Student: The target is ribonuclease P protein component 1 from Archaeoglobus fulgidus. What kind of site does the binder, a nanobody, face?

Tutor: Mostly strands and loops, with hydrophobic side chains among charged ones. Every structure and outcome here is computed rather than measured.

Student: Here is the target: MRGRLQGVELIARDWIGLMVEVVESPNHSEVGIKGEVVDETQNTLKIMTEKGLKVVAKRGRTFRVWYKGKIMRIKGDLINFRPEDRIKRGLMMLKRAKGVWI

And the starting nanobody: EVQLLESGGGEVQPGGSLRLSCAASGFTISSNFMSWYRQAPGKQREWVSTIAPNGRTYYAESVKGRFTISRDNAKNTLYLQMSSLRAEDTAVYYCARNIDDDYDDDYDGQPHVWGQGTLVTVKP

In silico complex, binder last:
């Protein structure tokens, strides 16, 4: 249960400040890009790596995300929304998971 | 037209300091991720430092603690304060603007706009 709620929390928030790694991508050269998310748009993450800023699309990628002491794998398609829209969607998912709202 | 013009390079002794400047025109520096890169003879261009629109700064491990990126928004100018310079810091230094919102499959995350560079030589 705790891991599922943390996964919903990740979908509901922007990823600015989180450590991530690209682990699956239709562009193989992107696999292994690792660093801190420093900006996020509807379709992309800007990841600050040891080799500089990298811009990675969300769609079709899978990200490893370090969150609250755990490592989680999240499909980029789940966050392929503007951060503010994602917050609203995540709040709806959290409400459903707790069984409190309709 | 978007342009970047670096200046402030020169010769310096090991342990010395230099401040590089990058004057921008055609866009607002404070609204962009701005970076410094460098290229030593015979080597690939490498990332040095980045400043985000919100003012947060980032550094390559090789320069952390020795270099400071900053900007003056009134002058629309990016700076790199370099100290404790070493021979391995000898390179042409480039100012660059990172693409803000462009997705490109041919990507490597490289900046879209570059200056012509300014040479820094640290004597052996």
């Amino acid at each position: 249960m705790r891991g599922r709620l943390q996964g919903v929390e990740l979908i509901a928030r922007d990823w600015i400040g989180l450590m991530v790694e690209v682990v699956e991508s239709p562009n193989h050269s992107e696999v292994g890009i690792k660093g801190e998310v420093v900006d996020e748009t509807q379709n992309t993450l800007k990841i600050m790596t040891e080799k500089g800023l990298k811009v990675v699309a969300k769609r079709g990628r899978t990200f490893r995300v370090w969150y609250k002491g755990k490592i989680m794998r999240i499909k980029g398609d789940l966050i392929n929304f503007r951060p503010e829209d994602r917050i609203k969607r995540g709040l709806m998912m959290l409400k459903r998971a707790k069984g409190v709202w309709i | 037209e978007v342009q970047l013009l670096e200046s402030g390079g020169g010769e310096v002794q090991p342990g010395g300091s230099l401040r590089l400047s990058c004057a921008a025109s055609g866009f607002t520096i404070s609204s962009n991720f701005m970076s410094w890169y460098r290229q030593a003879p015979g080597k690939q261009r490498e990332w040095v430092s980045t400043i985000a629109p919100n003012g947060r700064t980032y550094y390559a491990e090789s320069v952390k603690g020795r270099f400071t990126i900053s900007r003056d928004n009134a002058k629309n100018t990016l700076y790199l304060q370099m100290s404790s310079l070493r021979a391995e810091d000898t390179a042409v230094y480039y100012c660059a603007r990172n693409i803000d919102d462009d997705y490109d499959d041919d990507y490597d995350g490289q900046p879209h706009v570059w200056g012509q560079g300014t040479l820094v030589t640290v004597k052996p």

Numbering is sequential along each chain, not by an antibody scheme. How do they meet?

Tutor: Binder F33 in CDR1 lies against target V38, D39, K46 and L53, and framework W47 covers target M48, E50, K51 and G52. CDR2 and CDR3 supply further contacts. Each trial mutates the parent, the best design so far.

Student: What does the first trial, D100W/G109W, do?

Tutor: It is predicted to impair binding. In CDR3, D100 forms a salt bridge with target K46, despite sitting near target D39, while G109 grazes target L53, K54 and V55. The tryptophans remove a charge and add bulk, and the nanobody can no longer be placed reliably. Either could be responsible.

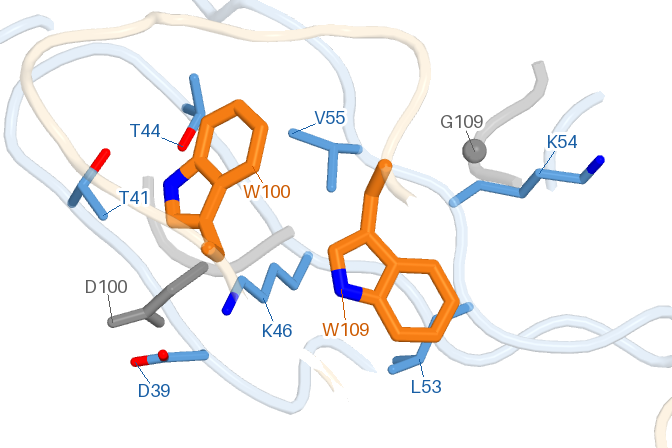
D100W/G109W near target D39, K46, L53 and V55, with old side chains gray, new ones orange and target residues blue. Only one of the repeated predictions is pictured each time, with dashes for its possible hydrogen bonds; the text goes by what most predictions agree on, which may be fewer bonds.

Student: And Y103D/G109D?

Tutor: Predicted binding is reduced. Y103 in CDR3 rests on target A57 and hydrogen-bonds to target R61. The mutations remove that ring and add two acids to an already acidic loop, but the resulting pose is too uncertain to show which matters.

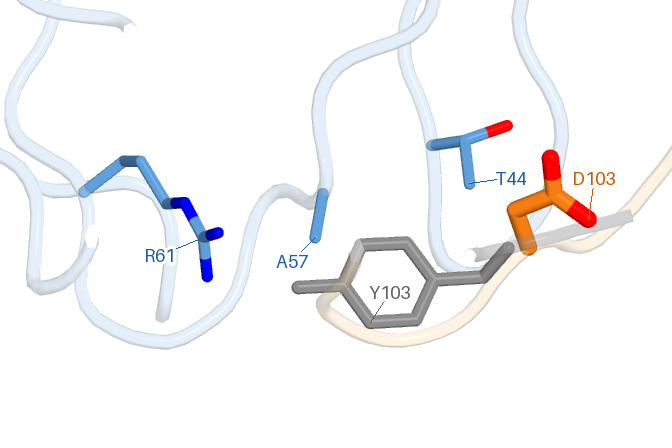
Y103D with target T44, A57 and R61.

Student: What about T50G/D108E?

Tutor: This design is less likely to bind, by the model. T50 in CDR2 touches target M48, whereas D108 has no steady partner. Glycine may leave a gap beside the methionine, though no dependable pose emerges to support that inference.

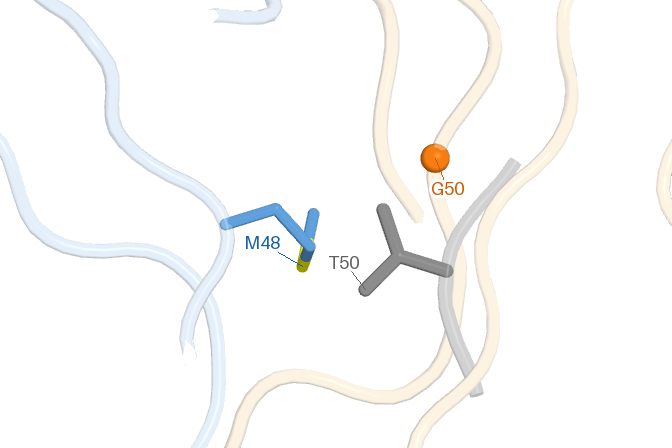
T50G beside target M48.

Student: How does Y58I/G109V fare?

Tutor: The modelled interface deteriorates. Y58 in CDR2 lies on target V38 and M48. Isoleucine lacks its flat ring, and valine restricts the backbone more than glycine does. Either might explain why the placement becomes uncertain.

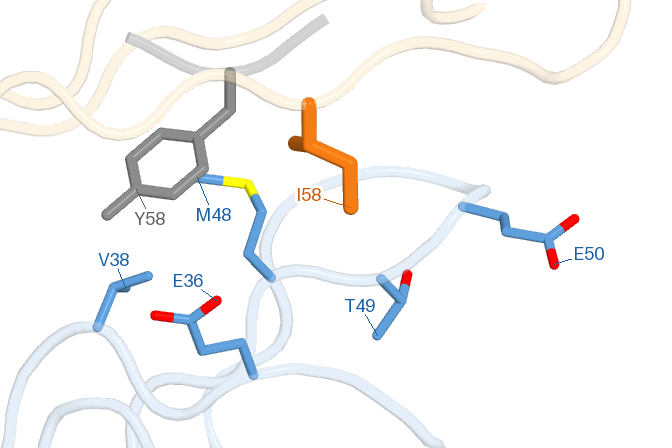
Y58I with target E36, V38 and M48.

Student: What happens with Y103W/G109W?

Tutor: Predicted binding falls. Tryptophan keeps position 103 aromatic but lacks tyrosine's hydroxyl, and at 109 it may crowd the target strand. Without a trustworthy pose, the new contacts are unknown.

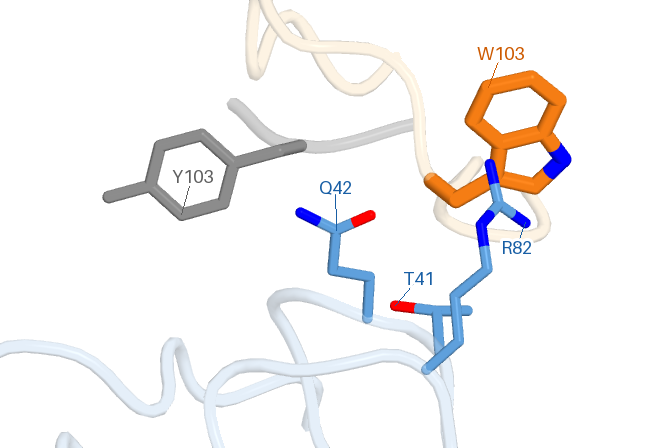
Y103W with target T41, Q42 and R82, the old binder laid onto the new pose.

Student: And D101E/Y107M?

Tutor: Predicted binding is essentially unchanged, so the parent stays. E101 touches target T41 as D101 does. Position 107 trades packing against target E30 for backbone hydrogen bonds with target N27 and S29, and binder Y103 gains target V55 and V56. New contacts need not bring a net gain.

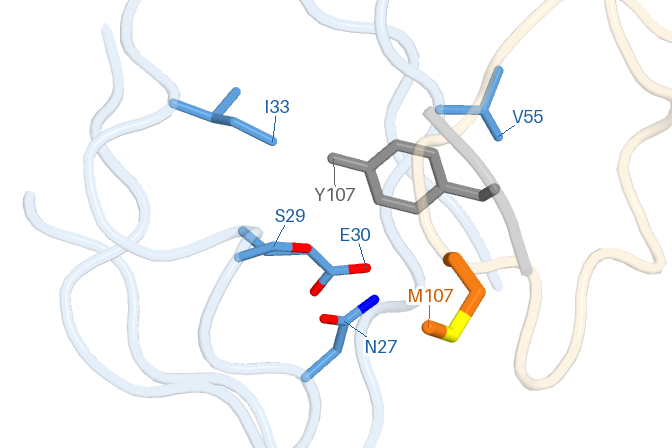
Y107M with target N27, S29 and E30.

Student: What comes of R56H/D100Y?

Tutor: The pair is predicted to impair binding. It removes the charged side chains behind the salt bridges from R56 to target E36 and from D100 to target K46. No convincing pose remains, and the two losses cannot be separated.

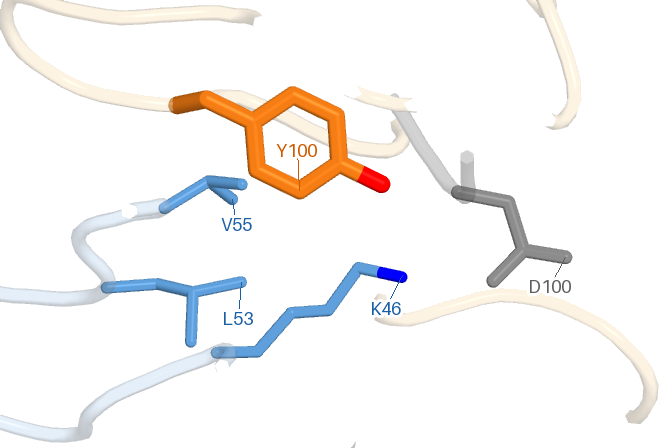
D100Y with target K46, L53 and V55, the old binder overlaid on the new pose.

Student: How about G109D/H112W?

Tutor: Binding is less likely, by the model, and the placement is unreliable. H112 has no stable target contact to lose. Every design replacing G109 has fared worse, suggesting a need for smallness or flexibility there, although each carries a second mutation.

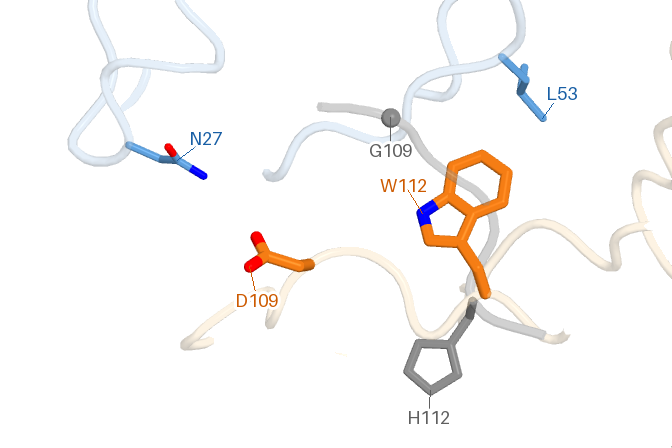
G109D/H112W with target N27 and L53, the old binder laid onto the new pose.

Student: What does Y103N/Y107D do?

Tutor: Predicted binding stays about level, and the starting design remains the parent. Position 103 exchanges target A57 and R61 for a hydrogen bond to target N43, while 107 leaves target E30 and only brushes V55 and V56. Binder D102 gains backbone hydrogen bonds with target T41 and N43, perhaps compensating.

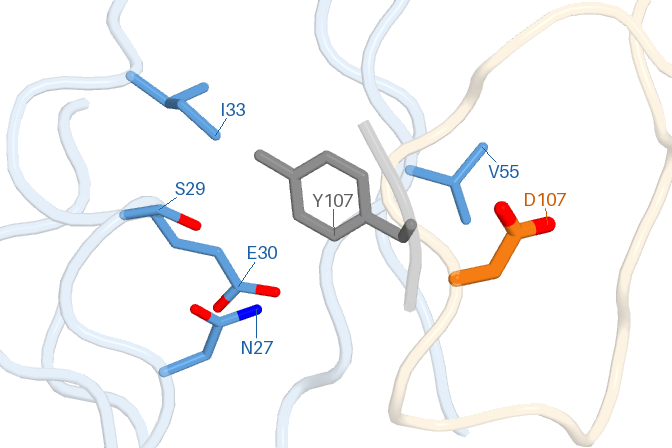
Y107D with target N27, E30 and V55.

Student: And Y58W/N98F?

Tutor: Predicted binding is greatly improved, and this becomes the parent. W58 keeps target V38 and M48 under a larger ring. In CDR3, N98 touches only target L53, whereas F98 also reaches V55. Replacing a polar amide with a hydrophobic ring plausibly suits those nonpolar side chains, but the credit belongs to the pair.

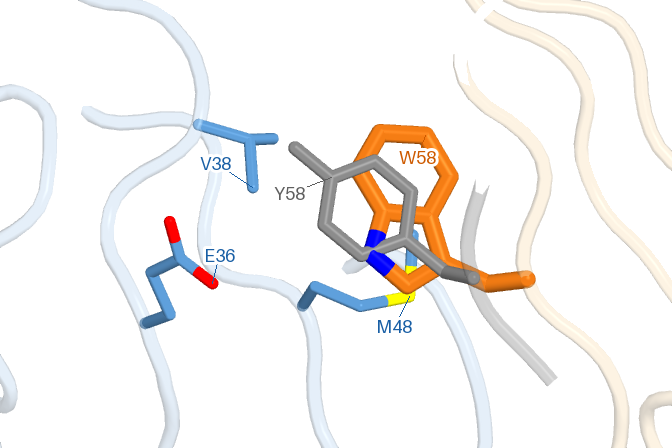
Y58W with target E36, V38 and M48.

Student: From that parent, what about W58F/F98L?

Tutor: Predicted binding is about the same, so neither is kept. F58 still covers target V38 and M48, and L98 holds target L53 and V55 while adding K46. Binder D100 also gains packing on that lysine, and D102 meets target T41 and N43. Smaller hydrophobic residues apparently serve too.

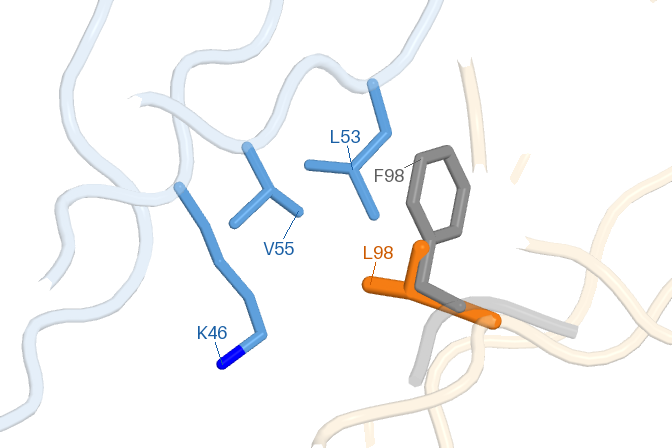
F98L with target K46, L53 and V55.

Student: What happens with D101L/Y107L?

Tutor: The modelled interface is no better or worse overall, and the parent stands. Either residue at 101 merely skims target T44, while 107 moves from target V55 to V56 and A57. The pose shifts, bringing binder F98 against target K54 and binder D102 to target T41 and N43.

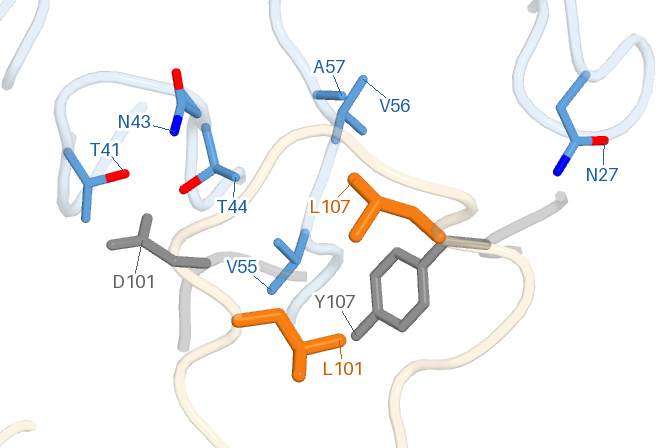
D101L/Y107L with target T44, V55, V56 and A57.

Student: And D104P/D108Q?

Tutor: This is predicted to improve binding, and both mutations carry forward. The contacts do not explain it: position 104 has no steady partner before or after, and 108 goes from grazing target N27 and S29 to grazing only N27. Proline may stiffen CDR3, or shedding two acids may ease repulsion within it.

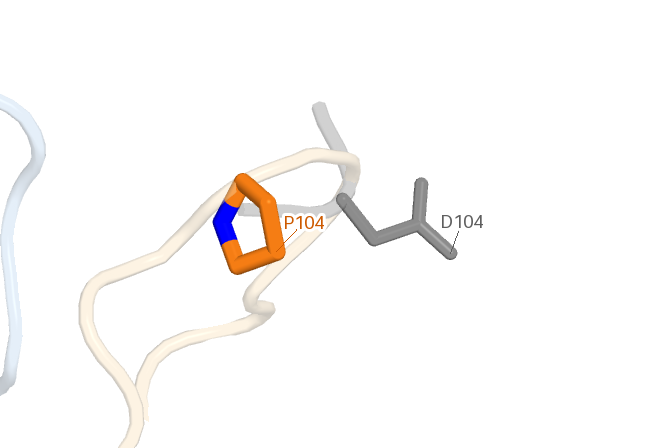
D104P, the old binder laid onto the new pose, with no target residue close enough to draw.

Student: How does W58F/F98L fare on this parent?

Tutor: Again predicted binding hardly moves, and the parent is retained. F58 keeps target V38 and M48, and L98 adds target K46 to L53 and V55. Binder Q108 gains packing on target N27 and E30, with a hydrogen bond to the latter, for no evident benefit.

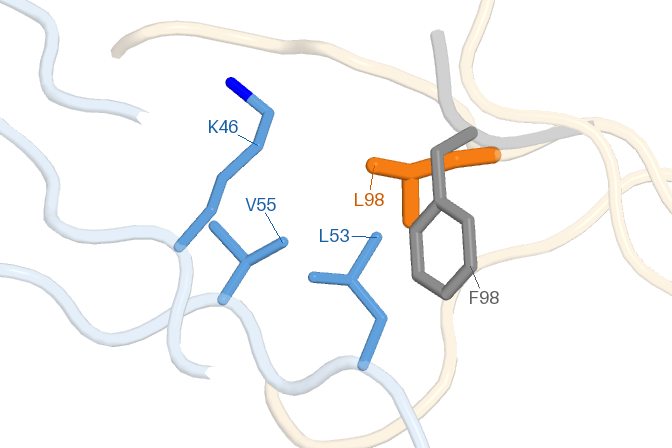
F98L beside target K46, L53 and V55.

Student: What about D105E/P111R?

Tutor: Predicted binding is slightly reduced, so the pair is dropped. Neither position holds a steady target contact before or after. Binder F98 and D100 gain packing on target K46, while F33 loses it on target D39 and D102 on target N43, so the effect may be indirect.

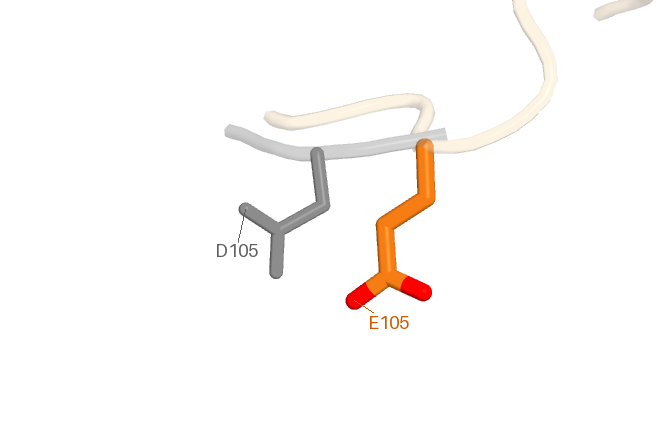
D105E, with no target residue near enough to draw.

Student: And W58F/P111R?

Tutor: The modelled interface improves slightly, making this the parent. F58 preserves the contacts with target V38 and M48, and R111, unlike proline, reaches target V55. Binder F98 gains target K46, and Y103 hydrogen-bonds to target N43. Both mutations have appeared in other pairs without a gain, so the benefit seems to depend on context.

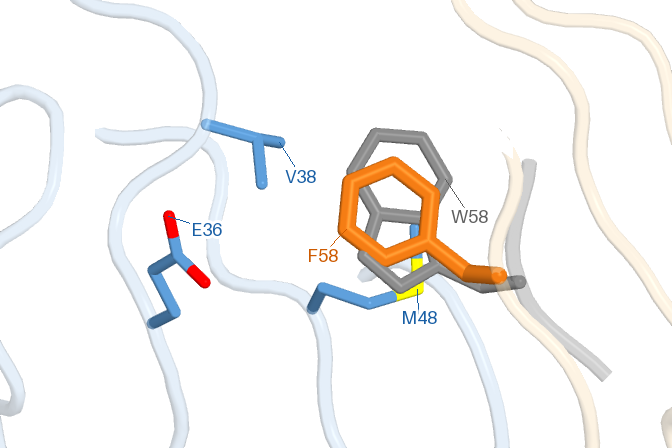
W58F with target E36, V38 and M48.

Student: What does R56Y/D105L do?

Tutor: Predicted binding is sharply reduced. In this parent, R56 forms a salt bridge with target E36, and D105 now forms one with target R61, though it lies near target E30. Neither replacement finds a steady partner. Binder D106 takes over target R61, but F33 loses target D39 and D102 loses target N43. The lost charge pairs are a likely cause, though their shares are unknown.

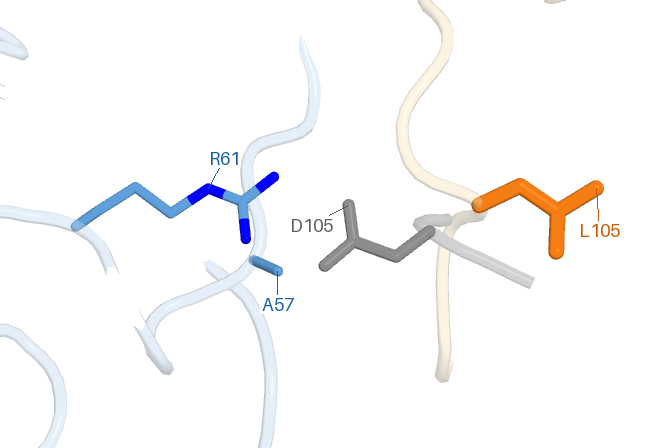
D105L with target A57 and R61.

Student: Which design is best overall?

Tutor: The one carrying Y58F/N98F/D104P/D108Q/P111R, with a confidently modelled interface and predicted binding far better than at the start: EVQLLESGGGEVQPGGSLRLSCAASGFTISSNFMSWYRQAPGKQREWVSTIAPNGRTFYAESVKGRFTISRDNAKNTLYLQMSSLRAEDTAVYYCARFIDDDYPDDYQGQRHVWGQGTLVTVKP

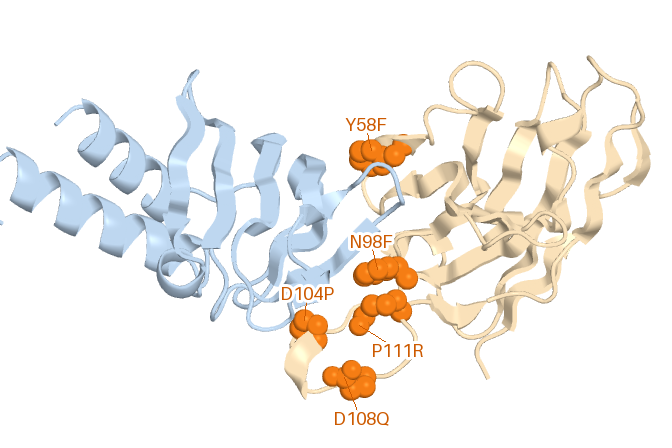
The whole final complex, target pale blue and binder pale orange, with side chains that differ from the start as orange spheres.

Student: So what does this target want from a binder?

Tutor: The predictions favor hydrophobic cover for target V38, M48, L53 and V55. That means phenylalanine or tryptophan at binder 58 and phenylalanine or leucine at 98, alongside T50 and the unvaried F33 and W47. In the final model, R111 also rests on target V55, and P104 on target T44, V55 and A57.

Around that core they favor complementary charges: binder R56 with target E36, D100 with target K46, and D105 with target R61. Binder D102 and Y103 add hydrogen bonds to target N43, while positions 101 and 107 tolerate varied side chains. The predictions discourage removing those salt bridges, trimming T50 to glycine or replacing G109, though all this evidence comes from paired mutations.